# Fitting a minibinder to the strands of a DUF3108 protein

The surface this binder covers is a patch of valine and leucine side chains, carried on β-strands and their adjoining loops and bordered by polar and charged residues. It belongs to a DUF3108 domain-containing protein from Mucilaginibacter.

Target sequence: MRKFILKLLLLFIAFAAHAQKGQLVIQKGSTLNYTLYLHGQQVAFELKVKHLQDSLVLDWKMRNTTSGTYVILHQALLKADKLNFVQPEANRVYVLPSDQTFFMISKSAFNHMLQYKNFVYDNTVYQLDTNRHLPATNLSNSEAWNTLHVIAQNETTELWILNNPDFPLICRIKGNPLGIDMILNTIK

Starting minibinder, 67 residues: MTPDEAYRADRERLLAAGYLELDEDGELVISISDPDNPFDPDNPEHRAALLVYLYAKDPDAYAAYVA

Backbone model:
């Protein structure tokens, strides 16, 4: 009887430790804090998830001084194949074209990456990088998550995509020839 | 009512109510500027503004949104 009670206690401790591991959930009220690199200049950029149902509504704030709203349409969340790098106007609702996302890739692109180790975005083939030394993102100690590192074929651009099929967030862009790179600092 | 008739009626109403604006080039933009009532697609007037915008700017996205 004492050995059975001890086994149950150890199982309970292991279960509680697992329950304390943060499951990364991006939902209404989540705040994504980025640093943008705009032609070498660092800019603080915050996204707040305001609506996440059939469309994604993001309130953006730049340098804590200007703000606006993005709308990513349901069709784009499912099947987009382009990133929109157009700087949004302040105090406007910017509805992205139905074939474009920002800060994430479409579900179709994400699923293709998992199945075939590549996907096409912006008429560019991104190949899944299987090298061992992928940097972990700098997130809080309560969260542990994997990014999928992809490299543009015959280009300098690299992306780090959150391995979350519900929200394949772009956590980092490096080497973008448009001069727009970014790093996700925190998710709150 | 046809989709085009609904569009014209809603466009006129939402422009008058300030949920839509025309920019300097005459292009339709969604203008929800009240900080106490930010853009929310579950708000019927905000959803109507989005639908009018899509009908004018991206008819394929409009059709997908109303399906």
């Amino acid at each position: 009887m004492r050995k059975f009670i001890l086994k149950l206690l150890l199982l309970f401790i292991a279960f509680a430790a697992h329950a304390q591991k943060g499951q990364l959930v991006i939902q209404k009220g989540s705040t994504l804090n980025y640093t943008l690199y705009l032609h070498g200049q660092q800019v603080a950029f915050e996204l707040k998830v305001k609506h996440l149902q059939d469309s994604l509504v993001l309130d953006w704030k730049m340098r804590n001084t200007t703000s606006g709203t993005y709308v990513i349409l349901h069709q784009a969340l499912l099947k987009a194949d382009k990133l929109n790098f157009v700087q949004p106007e302040a105090n406007r609702v910017y509805v992205l074209p139905s074939d474009q996302t920002f800060f994430m890739i479409s579900k179709s692109a994400f699923n293709h990456m998992l199945q075939y180790k590549n996907f096409v975005y912006d008429n560019t083939v991104y190949q899944l990088d299987t090298n061992r030394h992928l940097p972990a993102t700098n997130l809080s100690n309560s969260e542990a998550w994997n990014t999928l590192h992809v490299i543009a074929q015959n280009e300098t651009t690299e992306l780090w995509i959150l391995n979350n099929p519900d929200f394949p967030l772009i956590c980092r862009i490096k080497g973008n020839p448009l001069g727009i790179d970014m790093i996700l600092n925190t998710i709150k | 009512m046809t989709p085009d008739e609904a569009y014209r009626a809603d466009r006129e109403r939402l422009l008058a109510a300030g949920y839509l604006e025309l920019d300097e080039d005459g292009e339709l933009v969604i203008s929800i500027s009240d900080p106490d009532n930010p853009f929310d697609p579950d708000n019927p007037e905000h959803r109507a503004a989005l639908l009018v915008y899509l009908y004018a700017k991206d008819p394929d996205a409009y059709a997908a949104y109303v399906a």

A binder loop lays F39 and P41 around target V57, while the binder's second helix presents L50, Y53 and L54 to target V95 and L73. Binder E21 and R47 form salt bridges with target R92 and D54, respectively.

Each design makes one change to the incumbent, the best design so far, and is compared with it. All structures are computed, and every binding outcome is a prediction from them rather than a measurement.

## The rim of the interface

Introduced into the binder, D58P gives a predicted affinity that is severely compromised. The original loop aspartate only grazes target P97 and S98, yet with proline the binder has no reliable placement. So light a contact hardly explains the loss; proline may restrict the backbone unfavorably.

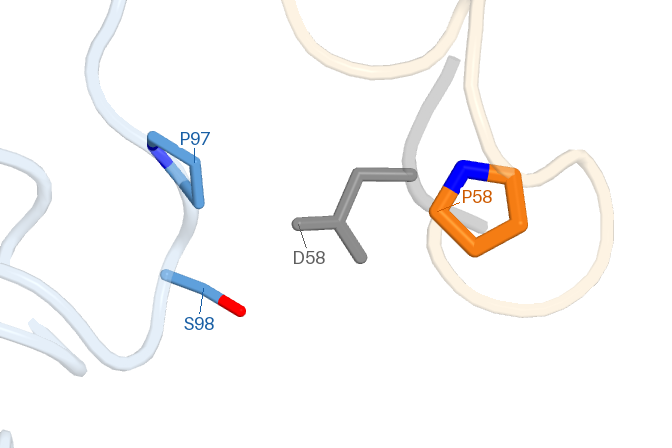
D58P laid onto the earlier pose near target P97 and S98, with the old side chain gray, the new one orange and target residues blue. Only one of the repeated predictions is pictured each time, with dashes for its possible hydrogen bonds; the discussion ignores those that don't recur across predictions.

E21D makes predicted binding essentially no different. Aspartate, one methylene shorter, gives up the salt bridge from the binder's first strand to target R92. Binder V29 also leaves R92, while binder Y65 gains contact with target D54. The bridge appears dispensable, though the incumbent keeps E21.

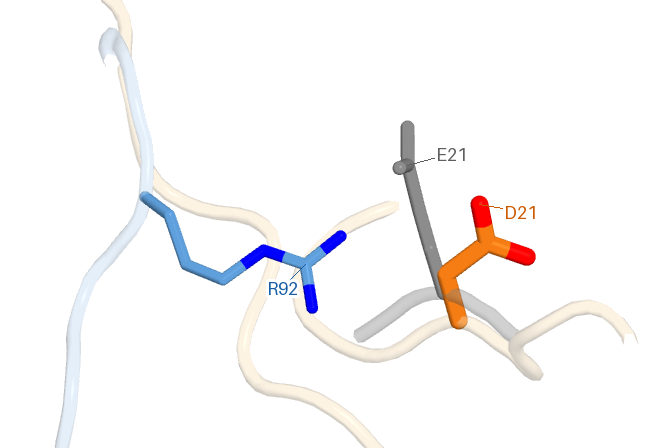
E21D beside target R92.

## The hydrophobic center

L50A likely yields a far poorer binder than the incumbent. Leucine reaches from the second helix to target V95, whereas the alanine variant cannot be placed with confidence. A lone methyl group probably leaves too much space unfilled.

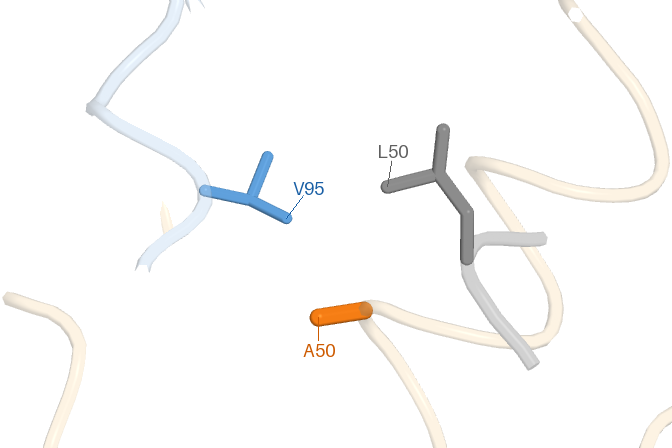
L50A beside target V95.

With F39K in the binder, expected affinity is compromised. The loop phenylalanine rests on target V57, V71 and V93, and with lysine the docking becomes uncertain. Valines offer nothing to compensate a buried charge, which may explain the loss.

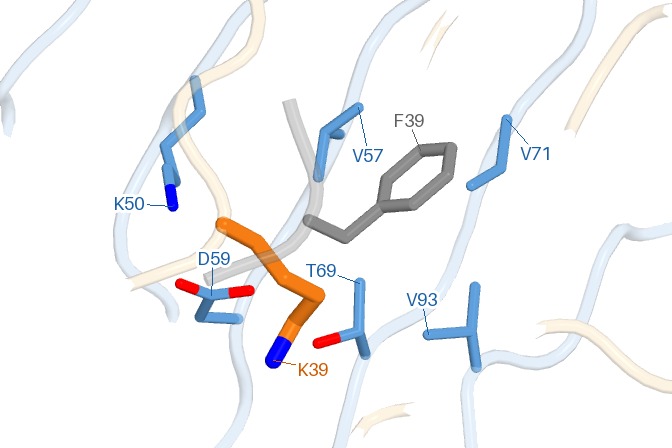
F39K among target K50, V57, D59, T69, V71 and V93.

P41H makes modelled binding weaker. Proline, in the same loop, sits against target H51 and V57; histidine leaves no dependable model of the complex. The larger, more polar ring may fit badly, or the loop may miss proline's rigidity.

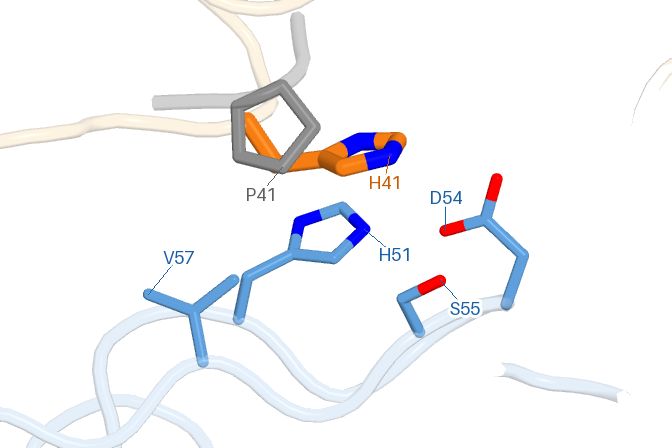
P41H near target H51, D54, S55 and V57.

L50F likely produces a better binder than the incumbent. Where leucine meets only target V95, phenylalanine spans L52, L73 and V95. The binder shifts: its F39 gains a backbone hydrogen bond to target K50 and trades target V71 for L52 and T69, while its R47 loses the bridge to target D54. Together with the alanine result, this suggests that the site rewards hydrophobic bulk. L50F is carried forward.

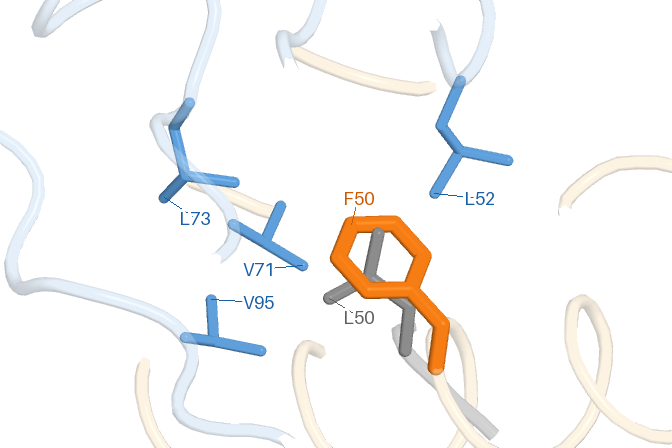
L50F with target L52, V71, L73 and V95.

Introduced into this new incumbent, P41A lowers the predicted affinity. Proline now lies against target K50, H51 and L52, and alanine retains only L52. Since both a larger and a smaller replacement fare worse, proline's particular shape or backbone constraint probably matters.

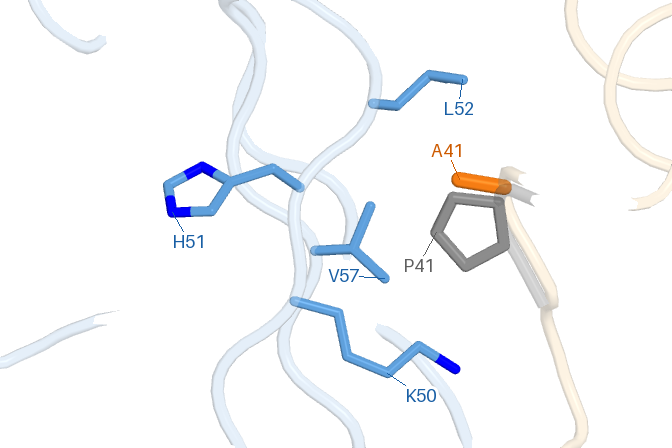
P41A with target K50, H51, L52 and V57.

## The third helix and the polar edge

Y65E makes computed binding stronger. In the binder's third helix, tyrosine touches and hydrogen-bonds to target Q53. Glutamate instead hydrogen-bonds to both the backbone and the side chain of target S55, apparently outweighing the nearby negative charge of target D54. Elsewhere, binder R47 regains its bridge to D54, binder F50 reaches target V71, and binder D58 bonds to target S98, although contacts with target L52 fall away. The benefit may therefore be spread across the interface. The incumbent becomes L50F/Y65E.

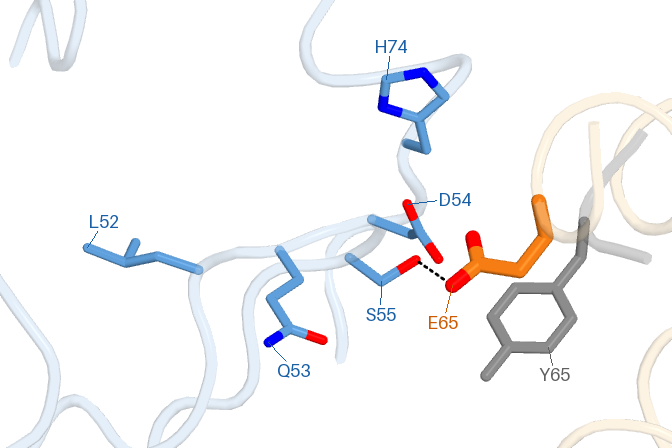
Y65E near target L52, Q53, D54, S55 and H74.

## The binder's loops

F39M likely gives a poorer binder than the incumbent. Methionine keeps the backbone bond to target K50 and the packing against V57 and V93, but exchanges T69 for L52. Binder N37 gains a hydrogen bond to K50, and binder R47 loses its salt bridge. Methionine's flexible chain may cost more to hold in place than a ring.

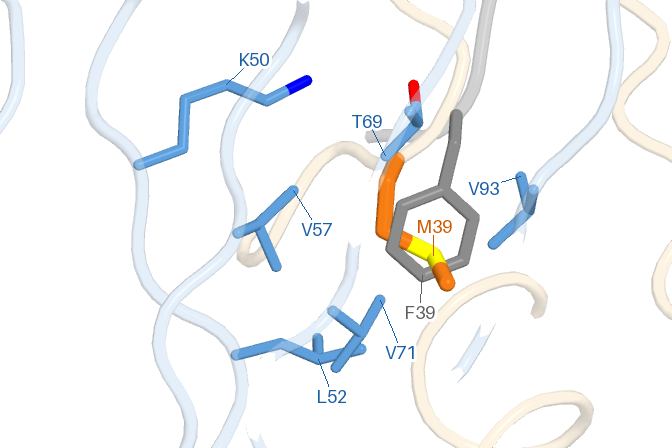
F39M among target K50, L52, V57, T69, V71 and V93.

With F39E, predicted affinity falls sharply. Phenylalanine's fit against target V57, T69 and V93 gives way to a complex with no trustworthy arrangement. As with lysine, the probable cost is stripping water from a charge against a largely nonpolar surface.

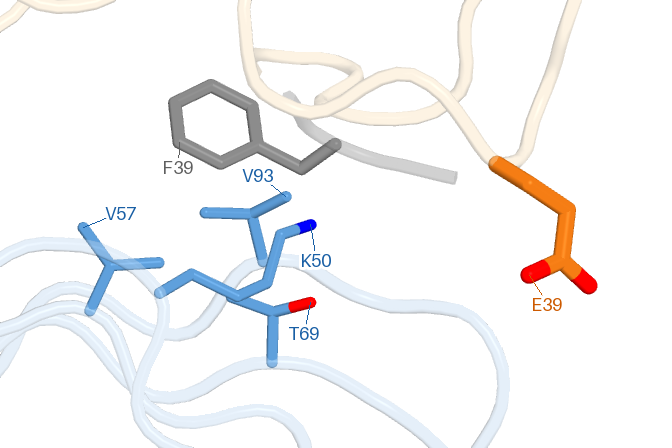
F39E laid onto the earlier pose, with target K50, V57, T69 and V93.

D58G makes expected binding much weaker. The incumbent's aspartate hydrogen-bonds to target S98, whereas the glycine variant finds no convincing position. Glycine removes the side chain and frees the backbone, and either effect could be responsible.

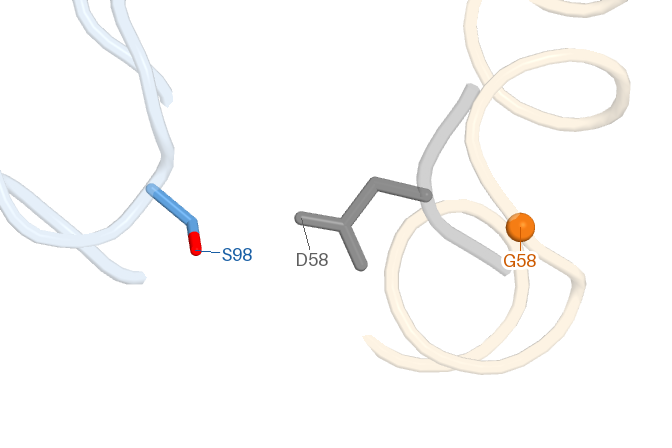
D58G beside target S98.

S33K leaves the binder likely on par with the incumbent. Neither serine nor lysine makes lasting contact with the target. Binder I32 gains contact with target R92 while the R47 bridge disappears, and the change is not kept.

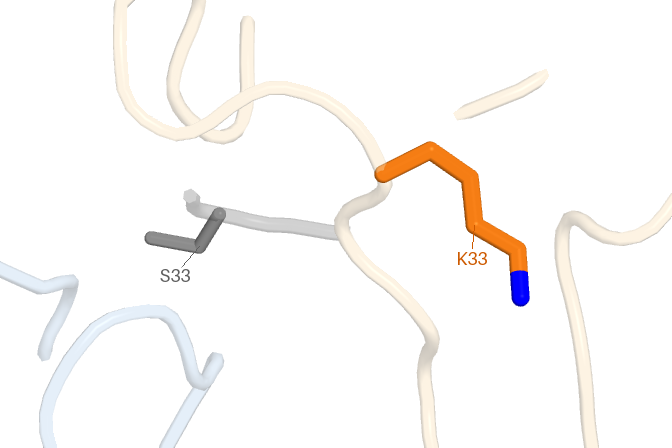
S33K, with the old binder laid onto the new pose and no target residue close enough to draw.

Placed in the binder, D58H reduces the modelled affinity. Histidine leans on target L73 instead of bonding to S98. Binder S33 picks up target N91, but binder F50 loses target L73 and V95, and the R47 bridge breaks. The new contact seems to come at the expense of central packing.

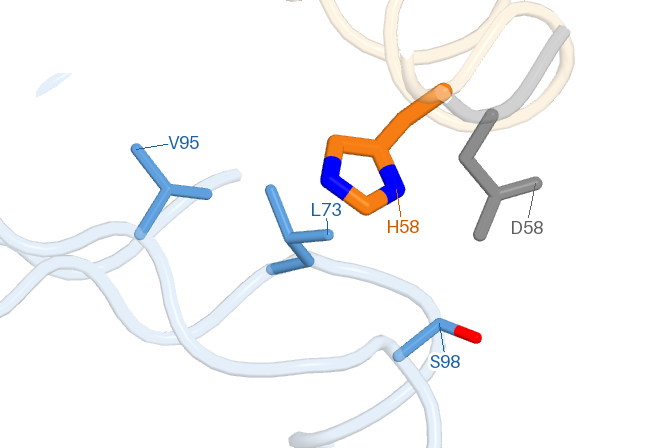
D58H with target L73, V95 and S98.

F39L makes little difference to predicted binding. Leucine preserves the backbone bond to target K50 and covers L52 and V57, giving up T69 and V93. The binder's second helix gains contacts with target L52 and Q53 but loses the R47 bridge. A branched hydrophobic side chain, less flexible than methionine, can apparently stand in for the ring. The incumbent retains F39.

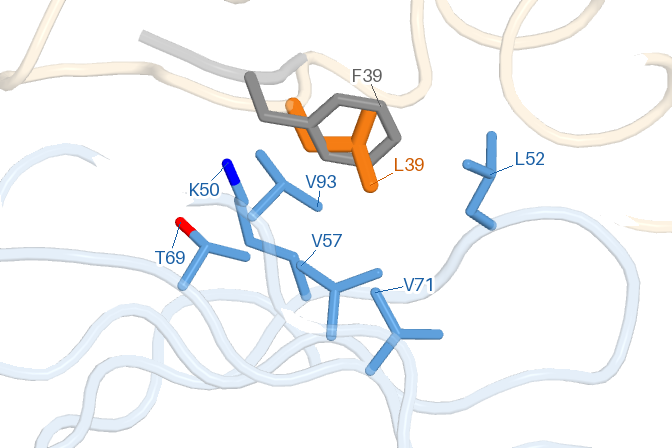
F39L among target K50, L52, V57, T69, V71 and V93.

S31A likely makes a better binder than the incumbent. Neither residue at this loop position holds a contact with the target, and the only gain is nearby binder S33 settling against target N91. The contacts do not clearly explain the result, though alanine may alter the loop's preferred shape. S31A joins the incumbent.

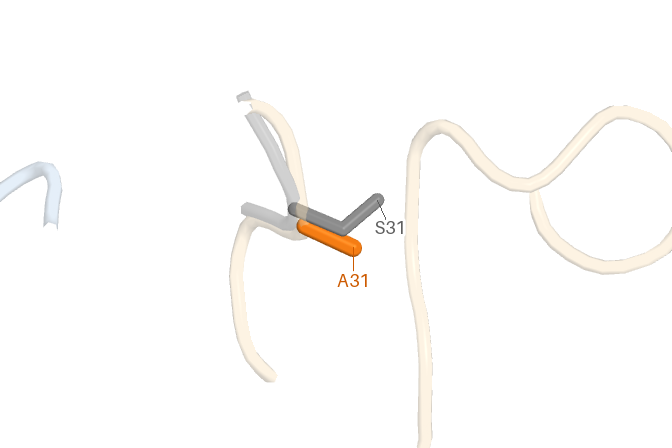
S31A, with no target residue close enough to draw.

## The third helix beside target H74

Introduced into the binder, A64T gives a predicted affinity that is conserved. Alanine only brushes target H74 and Q75; threonine rests against both and adds a backbone hydrogen bond to H74. Extra contact brings no evident advantage here, and A64 stays.

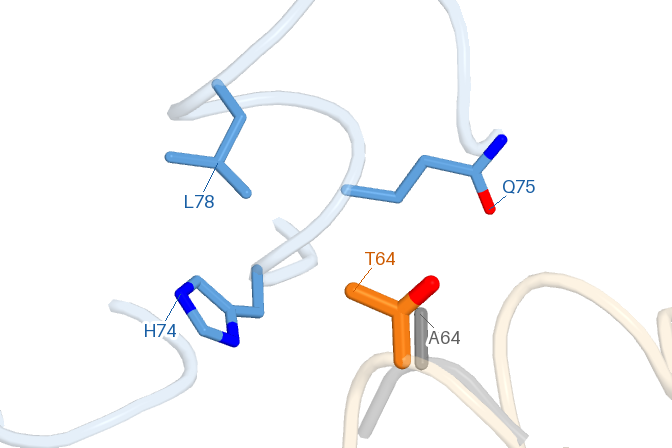
A64T near target H74, Q75 and L78.

E65L makes computed binding far weaker. In the incumbent, glutamate hydrogen-bonds to the side chain of target S55 and the backbones of S55 and H74. Leucine merely skims target Q53 and S55, and the R47 bridge is lost, despite new packing elsewhere on target L52 and N91. Tyrosine and glutamate can both form side-chain hydrogen bonds, so leucine's inability to do so plausibly explains the drop.

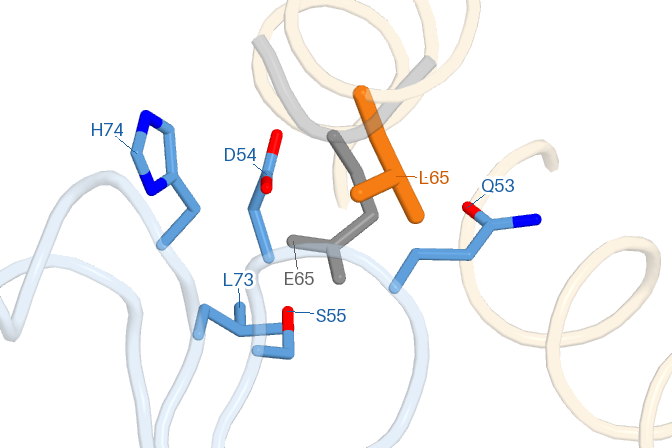
E65L near target Q53, D54, S55, L73 and H74.

## What this surface asks of a binder

The best design overall is S31A/L50F/Y65E, which has a confidently modelled interface and is predicted to bind far better than the starting design.

Final sequence: MTPDEAYRADRERLLAAGYLELDEDGELVIAISDPDNPFDPDNPEHRAAFLVYLYAKDPDAYAAEVA

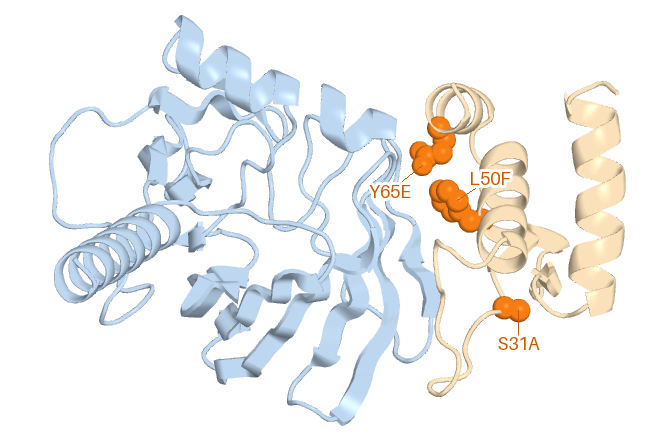
The whole final complex, with the target pale blue, the binder pale orange and the side chains that differ from the start as orange spheres.

At the center, the predictions favor substantial hydrophobic side chains. Phenylalanine at binder position 50 covers target V71, L73 and V95. Phenylalanine at 39 covers target V57, T69 and V93, with leucine a comparable alternative, and proline at 41 fits against target K50, H51 and V57. Binder I30, Y53 and L54 extend this packing, and binder D42 and R47 pair with target K28 and D54, but none of these binder positions is tested directly.

At the edge, the predictions favor hydrogen-bond acceptors: aspartate at binder position 58 for target S98, and glutamate at 65 for target S55 and the H74 backbone. Alanine is preferred to serine at 31, probably through an indirect effect.

They disfavor a charge or methionine at binder position 39, a small side chain at 50, leucine at 65, and every replacement tried for P41 and D58. A contact gained or lost at the rim, as at binder positions 64 and 21, need not change predicted affinity.